Engineer: The target is sperm-specific class P protein 31 from Caenorhabditis elegans: MINIDPPSGDYPASGGSSTHYIVSESESRLAFKVKSSNNESYRVRPVYGFVDAKGKAKLEVNRLAGPAKEDKLVIQYAEVPADETDPKAPFAAGAQQGEVVVKMVAS

The starting minibinder is: SRELERLIDILYRAFRDMRRAGEFNRSGFNEKMFEYSDELDRIIFDDEIIFELQDVVRDYVDMFEKGEISYDELKRRARRAAERAYRKYLRRR

Predicted structure:
């Protein structure tokens, strides 16, 4: 299970950025993938990554200028072996342990 | 190829959905790309290439909405963009 801190993002319609942490309560190392409901306005870094067991990983979000709107990010995650080097691998195989939604609001 | 045809089909289905919903614009395209994201990822498993493809096709959708190109021309351009994206993906993997 993961949580996101802060749990939402707020941005000016003219653009802005935010920093979030993917916080893991899992006993297993996880890979994650970030999807956006609005790939035109949002850029995330990284799109794929790892989070250590009971650890956290940084997620940077940048919003480009655009119309005021409510959007979301969906962070999918799956367990990976400790020696996995490619965070895309479980998702290429279709694995998903769960997901978390992050509300993104521009005004 | 079979996978390329699936990719083109996803784009054409997105256009059909947008037309039926009355949302044939940039925002409607973004919504459909999210809806179809898992299907797209199974064909092109490269986020950079997927974003590039979506950026290009989104501009064509915008041109169609503004009356700058026909629906047939939108479909032709989307197909060519999908072909280029898929070729790029095959070279990288």
């Amino acid at each position: 299970m993961i949580n996101i801190d802060p749990p939402s993002g707020d941005y000016p319609a003219s653009g802005g950025s935010s920093t979030h942490y993917i916080v893991s309560e899992s006993e297993s190392r996880l890979a994650f993938k970030v999807k956006s409901s609005n790939n035109e306005s949002y850029r995330v870094r990284p799109v794929y990554g790892f989070v250590d067991a009971k650890g956290k990983a940084k997620l940077e979000v940048n919003r480009l200028a655009g119309p005021a709107k409510e959007d979301k990010l969906v962070i999918q995650y799956a367990e990976v072996p400790a020696d996995e080097t490619d965070p895309k691998a479980p998702f290429a195989a279709g694995a998903q342990q769960g997901e978390v939604v992050v509300k993104m609001v521009a005004s | 190829s079979r996978e390329l045809e699936r990719l083109i089909d996803i784009l054409y289905r997105a256009f059909r959905d947008m037309r039926r919903a009355g949302e044939f614009n940039r925002s409607g395209f973004n919504e459909k790309m999210f809806e179809y994201s898992d299907e797209l990822d199974r064909i092109i498993f490269d986020d950079e290439i997927i974003f590039e493809l979506q950026d290009v096709v989104r501009d064509y959708v915008d041109m169609f909405e503004k009356g700058e190109i026909s629906y047939d021309e939108l479909k032709r351009r989307a197909r060519r963009a999908a072909e280029r994206a898929y070729r790029k993906y095959l070279r990288r993997r």

Analyst: All structures and outcomes here are computed, not measured in a laboratory.

Engineer: Is Arg26→His/Asp38→Glu in the binder harmful or helpful?

Analyst: Very harmful, the prediction says. Arg26 and Asp38, both on helix 2, form salt bridges with target Glu40 and Lys35. The variant has no reliable placement on the target. Histidine is mostly uncharged and glutamate is longer than aspartate, so either bridge could suffer.

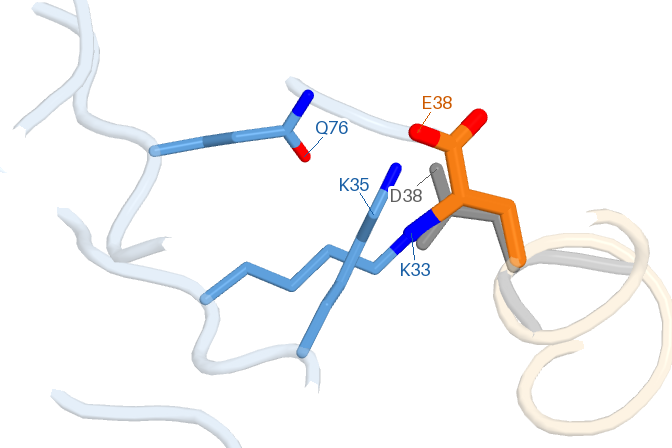
Asp38→Glu near target Lys33, Lys35 and Gln76, with the old binder overlaid on the new pose, the old side chain gray, the new one orange and target residues blue. Dashes in these pictures mark polar contacts in a single prediction; the description keeps to bonds found in a majority of the models.

Engineer: Judge the Phe34→Asn/Asp41→Glu variant: does binding drop?

Analyst: Yes, predicted binding drops steeply. On helix 2, Phe34 rests against target Ser36, Ser37, Lys72 and Val74, while Asp41 pairs with target Lys33. No convincing complex remains. Small, polar asparagine probably cannot replace the ring's broad surface, though the glutamate may contribute.

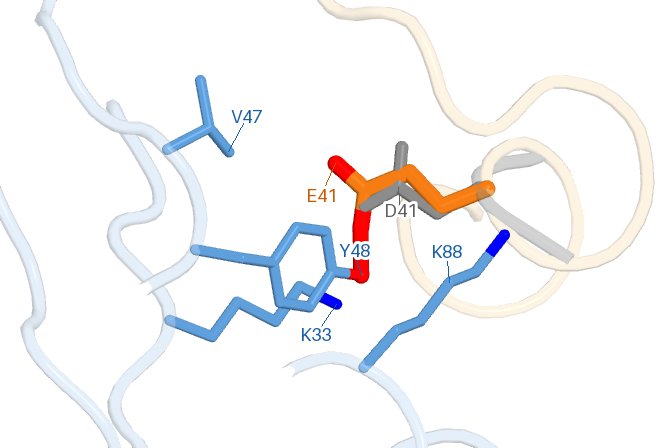
Asp41→Glu near target Lys33, Val47 and Tyr48, with the old binder overlaid on the new pose.

Engineer: What does Phe34→Met/Phe51→His do to the strength of the complex?

Analyst: Weakens it, as modelled. Met34 lies along target Lys35, Ser36 and Ser37 but loses Lys72 and Val74. On helix 3, His51 keeps phenylalanine's contact with target Asn39 and adds Arg43. Binder Ser37 gains hydrogen bonding to target Lys33, but binder Asn30 loses its hydrogen bonds to target Asn38 and Glu40, apparently a poor trade.

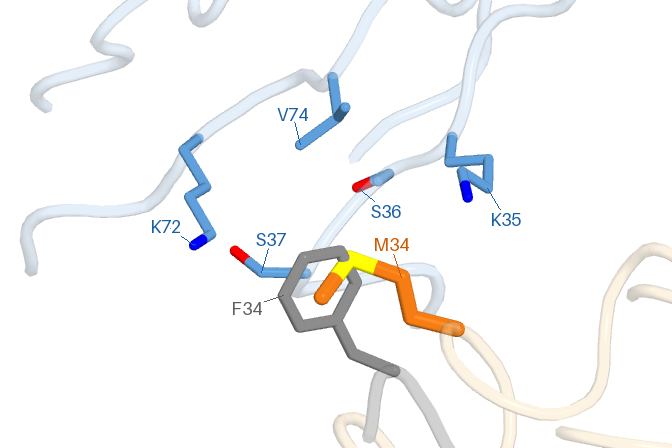
Phe34→Met beside target Lys35, Ser36, Ser37, Lys72 and Val74.

Engineer: Weaker or stronger: the binder with Asp38→Trp/Gln54→Tyr?

Analyst: Much weaker, by prediction. Trp38 touches target Lys35 and Val74 and hydrogen-bonds to Gln76, but gives up the Lys35 salt bridge. On helix 3, Tyr54 merely leans on target Asn39, where glutamine makes a hydrogen bond. Added bulk seems no substitute for those polar pairings, even with a new bridge from binder Glu31 to target Lys69.

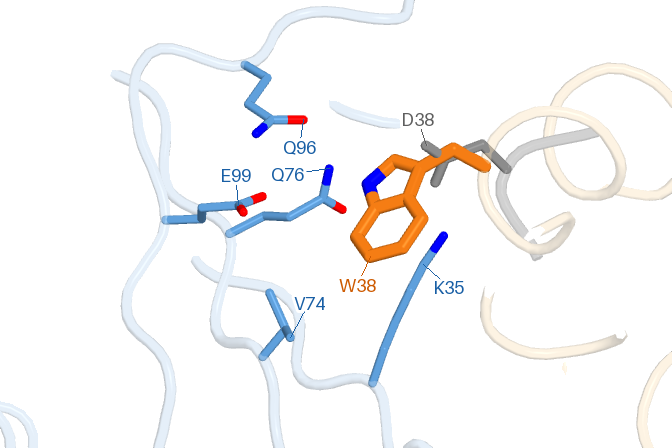
Asp38→Trp beside target Lys35, Val74 and Gln76.

Engineer: Tell me whether the Phe34→Tyr/Asp41→Val variant gains or loses affinity.

Analyst: Neither; predicted affinity is about the same. Tyr34 preserves the ring's contacts and adds target Lys35. Val41 loses the salt bridge and only grazes target Lys33 and Tyr48. That bridge may be dispensable, or tyrosine may offset its loss. The starting sequence remains the working design.

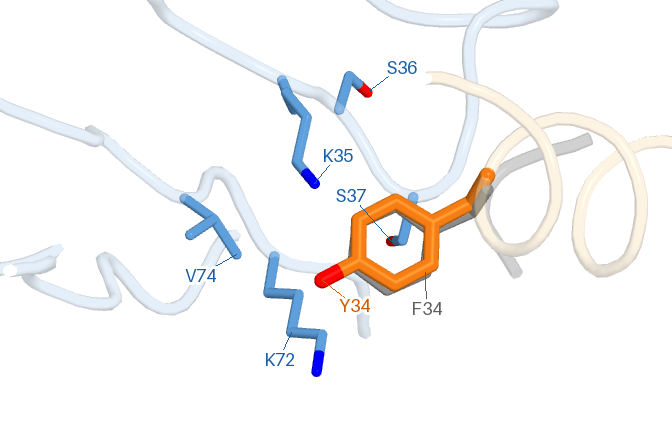
Phe34→Tyr beside target Lys35, Ser36, Ser37, Lys72 and Val74.

Engineer: What verdict would you give Asp47→Met/Arg58→Asn?

Analyst: Strongly unfavourable; computed binding goes down. Along helix 3, Asp47 sits against target Val47 and Arg58 against target Glu40. The variant cannot be placed with confidence. Removing a positive charge beside that glutamate could hurt, but the mutations' effects cannot be separated.

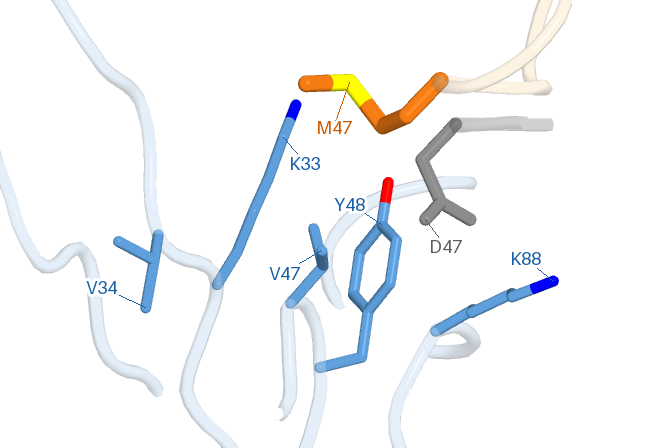
Asp47→Met near target Val47, Tyr48 and Lys88.

Engineer: Is Asn30→His/Asp47→Met harmful or helpful?

Analyst: Severely harmful in the prediction, which finds no dependable binding arrangement. Asn30, on helix 2, hydrogen-bonds to target Asn38 and Glu40, a geometry histidine may not reproduce. Methionine again replaces the aspartate beside target Val47, so it is also a suspect.

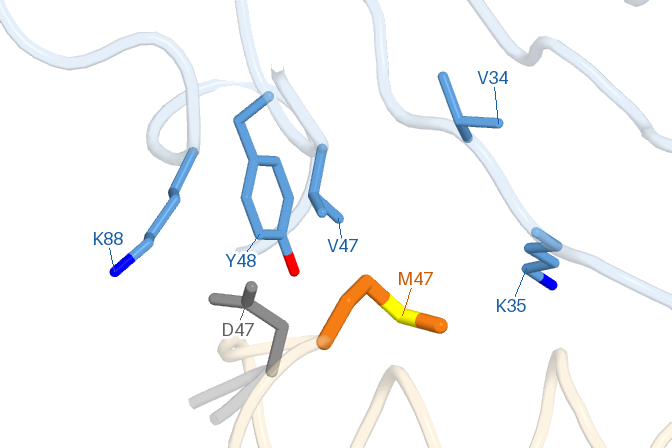
Asp47→Met with target Lys35, Val47, Tyr48 and Lys88.

Engineer: Judge the Glu31→Leu/Phe34→Glu variant: does binding drop?

Analyst: Yes, modelled binding falls sharply, and the binder's position becomes uncertain. Glu31, on helix 2, only brushes target Ser37, so losing Phe34 is the likelier cause. Although target Lys72 is nearby, the patch around it and Val74 seems to prefer a ring to a negative charge.

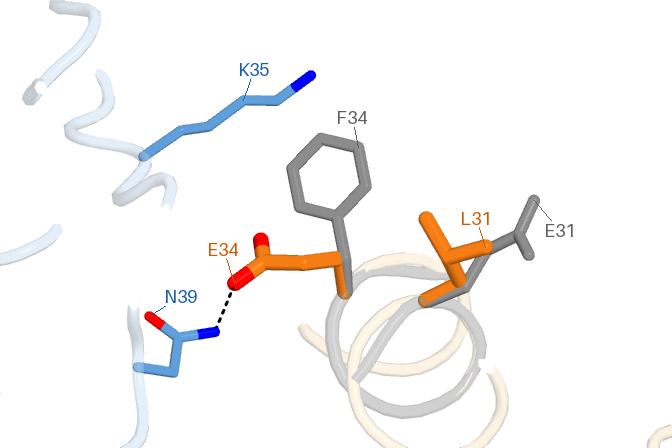
Phe34→Glu and Glu31→Leu near target Lys35 and Asn39, with the old binder overlaid on the new pose.

Engineer: What does Asn30→Arg/Glu31→His do to the strength of the complex?

Analyst: It is predicted to weaken it greatly, leaving no trustworthy structure. Arginine may be too long to replace Asn30's hydrogen bonds to target Asn38 and Glu40, despite its complementary charge. Glu31 has little contact to lose, though its mutation could matter too.

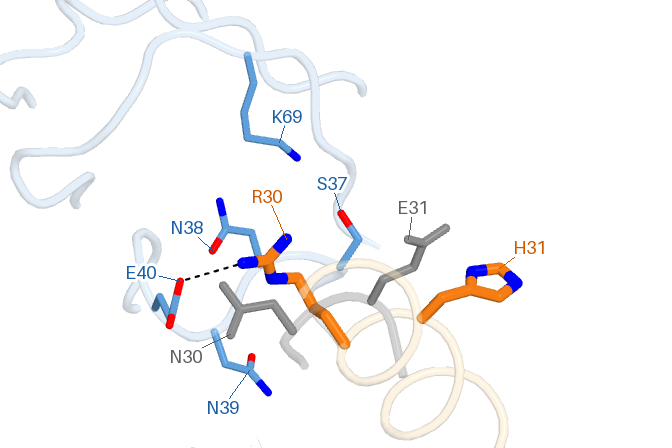
Asn30→Arg and Glu31→His near target Ser37, Asn38, Glu40 and Lys69.

Engineer: Weaker or stronger: the binder with Ser37→Glu/Asp55→Gln?

Analyst: Probably weaker, as computed. Binder Ser37, on helix 2, hardly reaches target Lys35; glutamate rests against it and bridges to target Lys33. Position 55, on helix 3, skims target Arg43 either way, while binder Phe51 loses touch with target Asn39. These contacts do not clearly explain a decline.

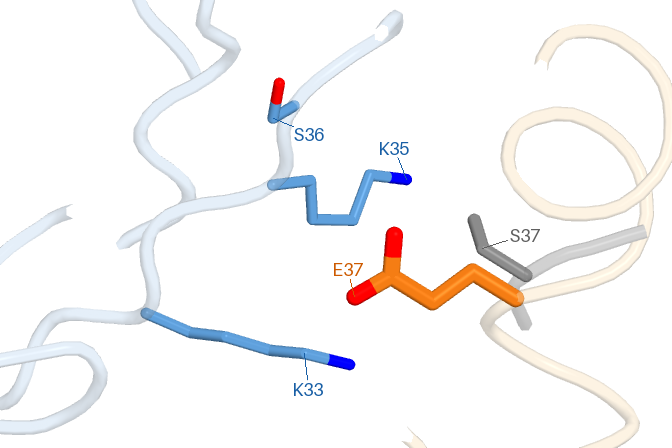
Binder Ser37→Glu beside target Lys33, Lys35 and Ser36.

Engineer: Tell me whether the Phe34→Met/Asp47→Ala variant gains or loses affinity.

Analyst: It loses predicted affinity. Ala47 scarcely reaches target Val47. Met34 again lets go of target Lys72 and Val74, and binder Asn30 again loses its hydrogen bonds. The same shift with different companion mutations suggests that the ring at 34 helps hold Asn30 in place.

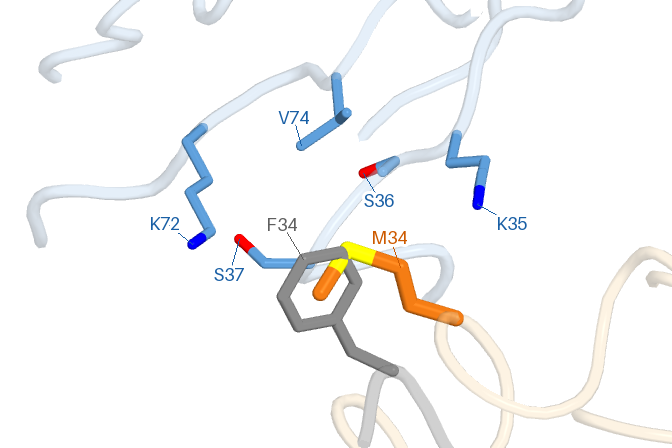
Phe34→Met with target Lys35, Ser36, Ser37, Lys72 and Val74.

Engineer: What verdict would you give Phe51→Arg/Gln54→Glu?

Analyst: Favourable; expected binding goes up. Phe51 simply touches target Asn39, whereas Arg51 also hydrogen-bonds to its backbone and lies against target Arg43, despite their like charges. Glu54 retains the hydrogen bond to target Asn39, and binder Glu31 gains a bridge to target Lys69. The backbone bond plausibly helps, although neither mutation is isolated. This becomes the working design.

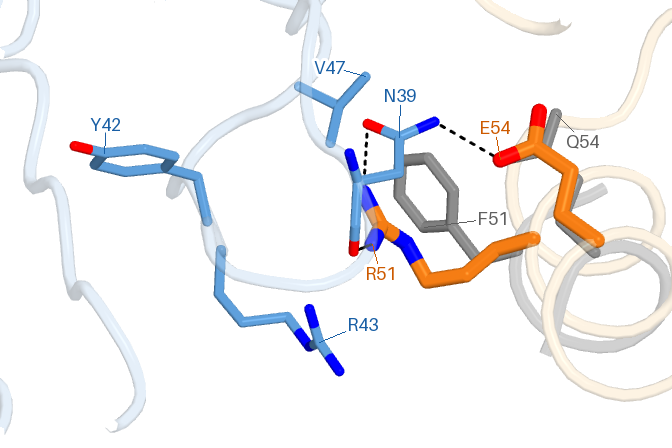
Phe51→Arg and Gln54→Glu beside target Asn39, Tyr42 and Arg43.

Engineer: Is Asn30→Tyr/Glu31→Met harmful or helpful?

Analyst: Very harmful, as modelled, with no credible docking. It removes both the asparagine bonded to target Asn38 and Glu40 and the glutamate now paired with target Lys69. Like histidine and arginine, tyrosine may be too large at 30.

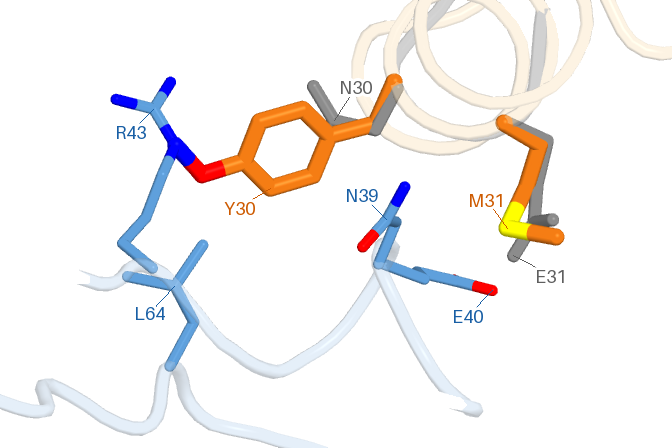
Asn30→Tyr and Glu31→Met near target Asn39, Glu40 and Arg43, with the old binder overlaid on the new pose.

Engineer: Judge the Ser37→Gln/Arg58→Met variant: does binding drop?

Analyst: Yes, predicted binding plunges, and the fit becomes unreliable. In the working design, binder Ser37 hydrogen-bonds to target Lys35, and Arg58 forms a salt bridge with target Glu40. Methionine cannot keep that bridge, and glutamine may crowd a spot suited to serine.

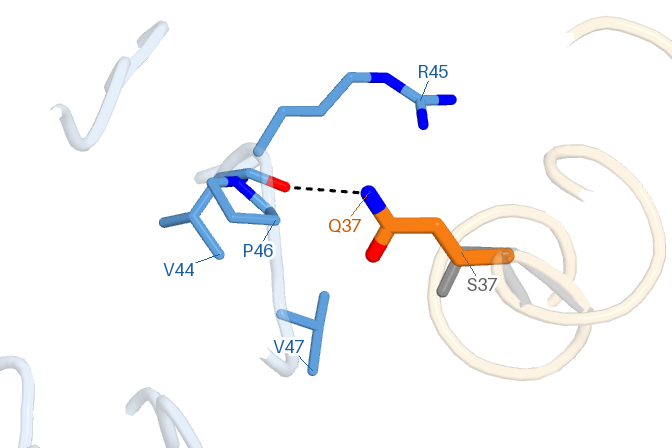
Binder Ser37→Gln near target Val44, Arg45, Pro46 and Val47, with the old binder overlaid on the new pose.

Engineer: What does Asp47→Pro/Arg51→Gln do to the strength of the complex?

Analyst: Strengthens it, by prediction. Pro47 sits at the start of helix 3, where proline is generally tolerated, and extends the contact with target Val47 to Tyr48. Gln51 keeps the bond to the target's Asn39 backbone without putting a positive charge beside Arg43. Binder Asp55 now bridges to that arginine, although Glu31 loses target Lys69. Better packing and less repulsion could both contribute, and both mutations join the working design.

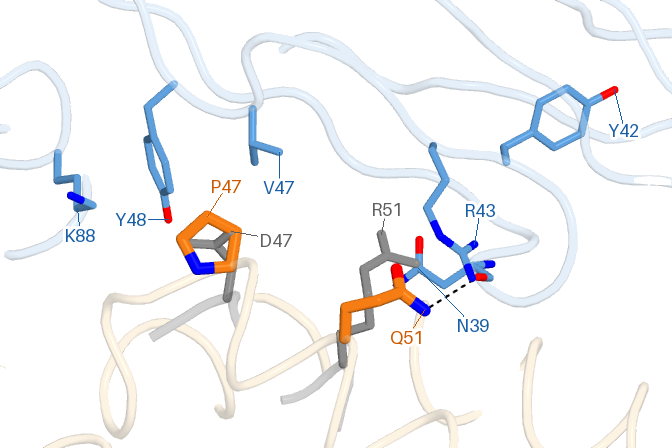
Arg51→Gln and Asp47→Pro beside target Asn39, Arg43, Val47 and Tyr48.

Engineer: Weaker or stronger: the binder with Arg26→Lys/Phe45→Met?

Analyst: Slightly stronger, as computed. Lys26 preserves the salt bridge to target Glu40. In the loop between helices 2 and 3, Met45 keeps phenylalanine's contacts with target Lys88 and Ala92 and adds a backbone hydrogen bond to that lysine, perhaps explaining the small gain. Both mutations are carried forward.

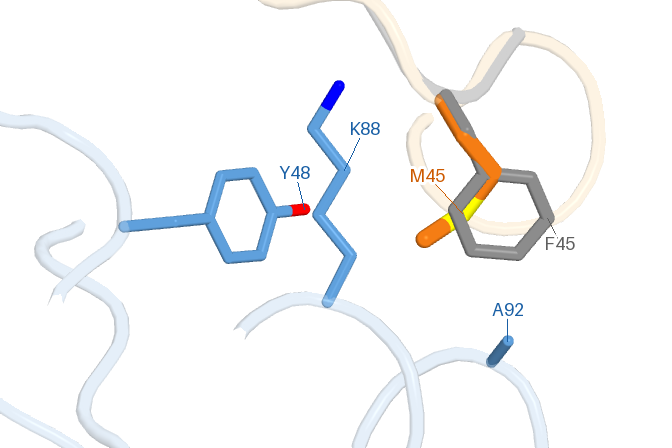
Phe45→Met beside target Tyr48, Lys88 and Ala92.

Engineer: Tell me whether the Met45→Gly/Ile50→Leu variant gains or loses affinity.

Analyst: Neither; expected affinity is roughly unchanged. Gly45 gives up methionine's packing and hydrogen bond, just brushing target Tyr48 and Lys88. Position 50, on helix 3, has no lasting target contact with either residue. The contacts do not explain why this costs so little. The working design stays as it is.

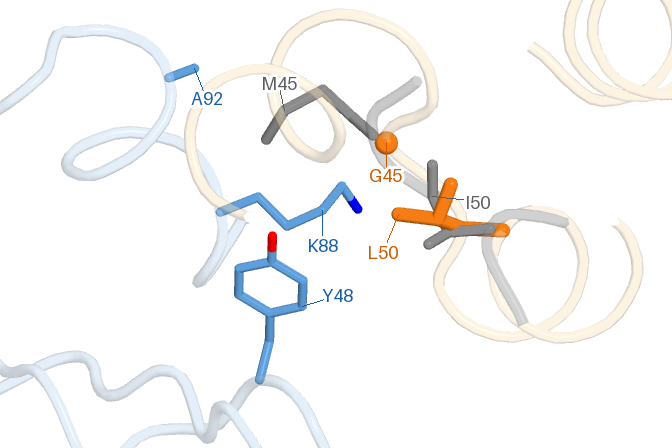
Met45→Gly and Ile50→Leu with target Tyr48, Lys88 and Ala92.

Engineer: What verdict would you give Met45→Pro/Gln51→Phe?

Analyst: Unfavourable; modelled binding goes down. Pro45 still touches target Lys88 but loses the hydrogen bond and the contact with Ala92, which binder Arg42 now meets. Phe51 lies against target Asn39, Arg43 and Val47 but cannot bond to the Asn39 backbone. Since glycine seems tolerated at 45, the likelier causes are proline's rigidity or the bond lost at 51.

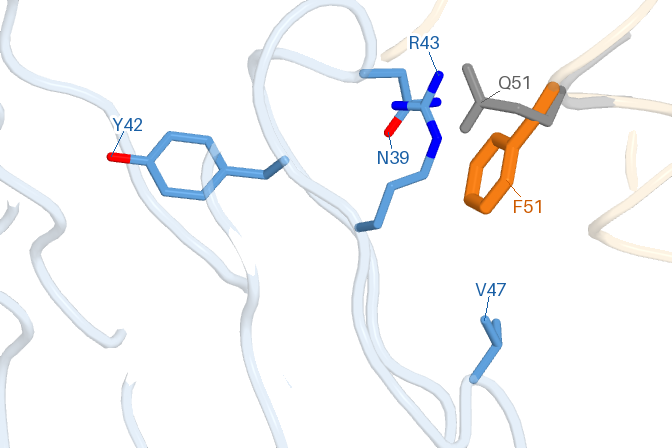
Gln51→Phe beside target Asn39, Tyr42, Arg43 and Val47.

Engineer: Which design comes out best overall?

Analyst: The one carrying Arg26→Lys/Phe45→Met/Asp47→Pro/Phe51→Gln/Gln54→Glu, with a confidently modelled interface and far better predicted binding than the start: SRELERLIDILYRAFRDMRRAGEFNKSGFNEKMFEYSDELDRIIMDPEIIQELEDVVRDYVDMFEKGEISYDELKRRARRAAERAYRKYLRRR

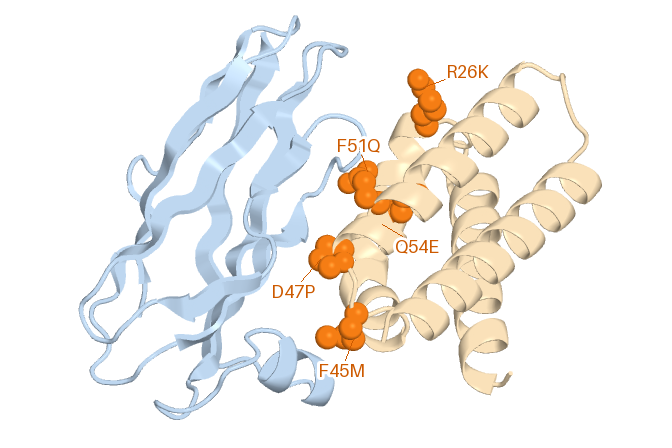
The final complex, with the target pale blue, the binder pale orange and side chains that differ from the start as orange spheres.

Engineer: What does this target want from a binder?

Analyst: The mutations come in pairs, so individual preferences are inferences. On binder helix 2, the predictions favour an aromatic ring at 34 covering target Lys72 and Val74, and a compact asparagine at 30 bonding to target Asn38 and Glu40. Around those, they favour a positive residue at 26 for target Glu40, a small serine at 37, and aspartate at 38 for target Lys33 and Lys35.

On helix 3, they favour proline at 47 against target Val47 and Tyr48, and a neutral hydrogen-bond donor at 51 for the target's Asn39 backbone. Support comes from a hydrogen-bonding residue at 54 for target Asn39, aspartate at 55 for target Arg43, and arginine at 58 beside target Glu40.

Binder positions 41 and 45 look more forgiving, though proline at 45 is suspect. The predictions discourage enlarging residue 30, removing the ring at 34, putting methionine at 47, and trading polar pairings for bulk alone.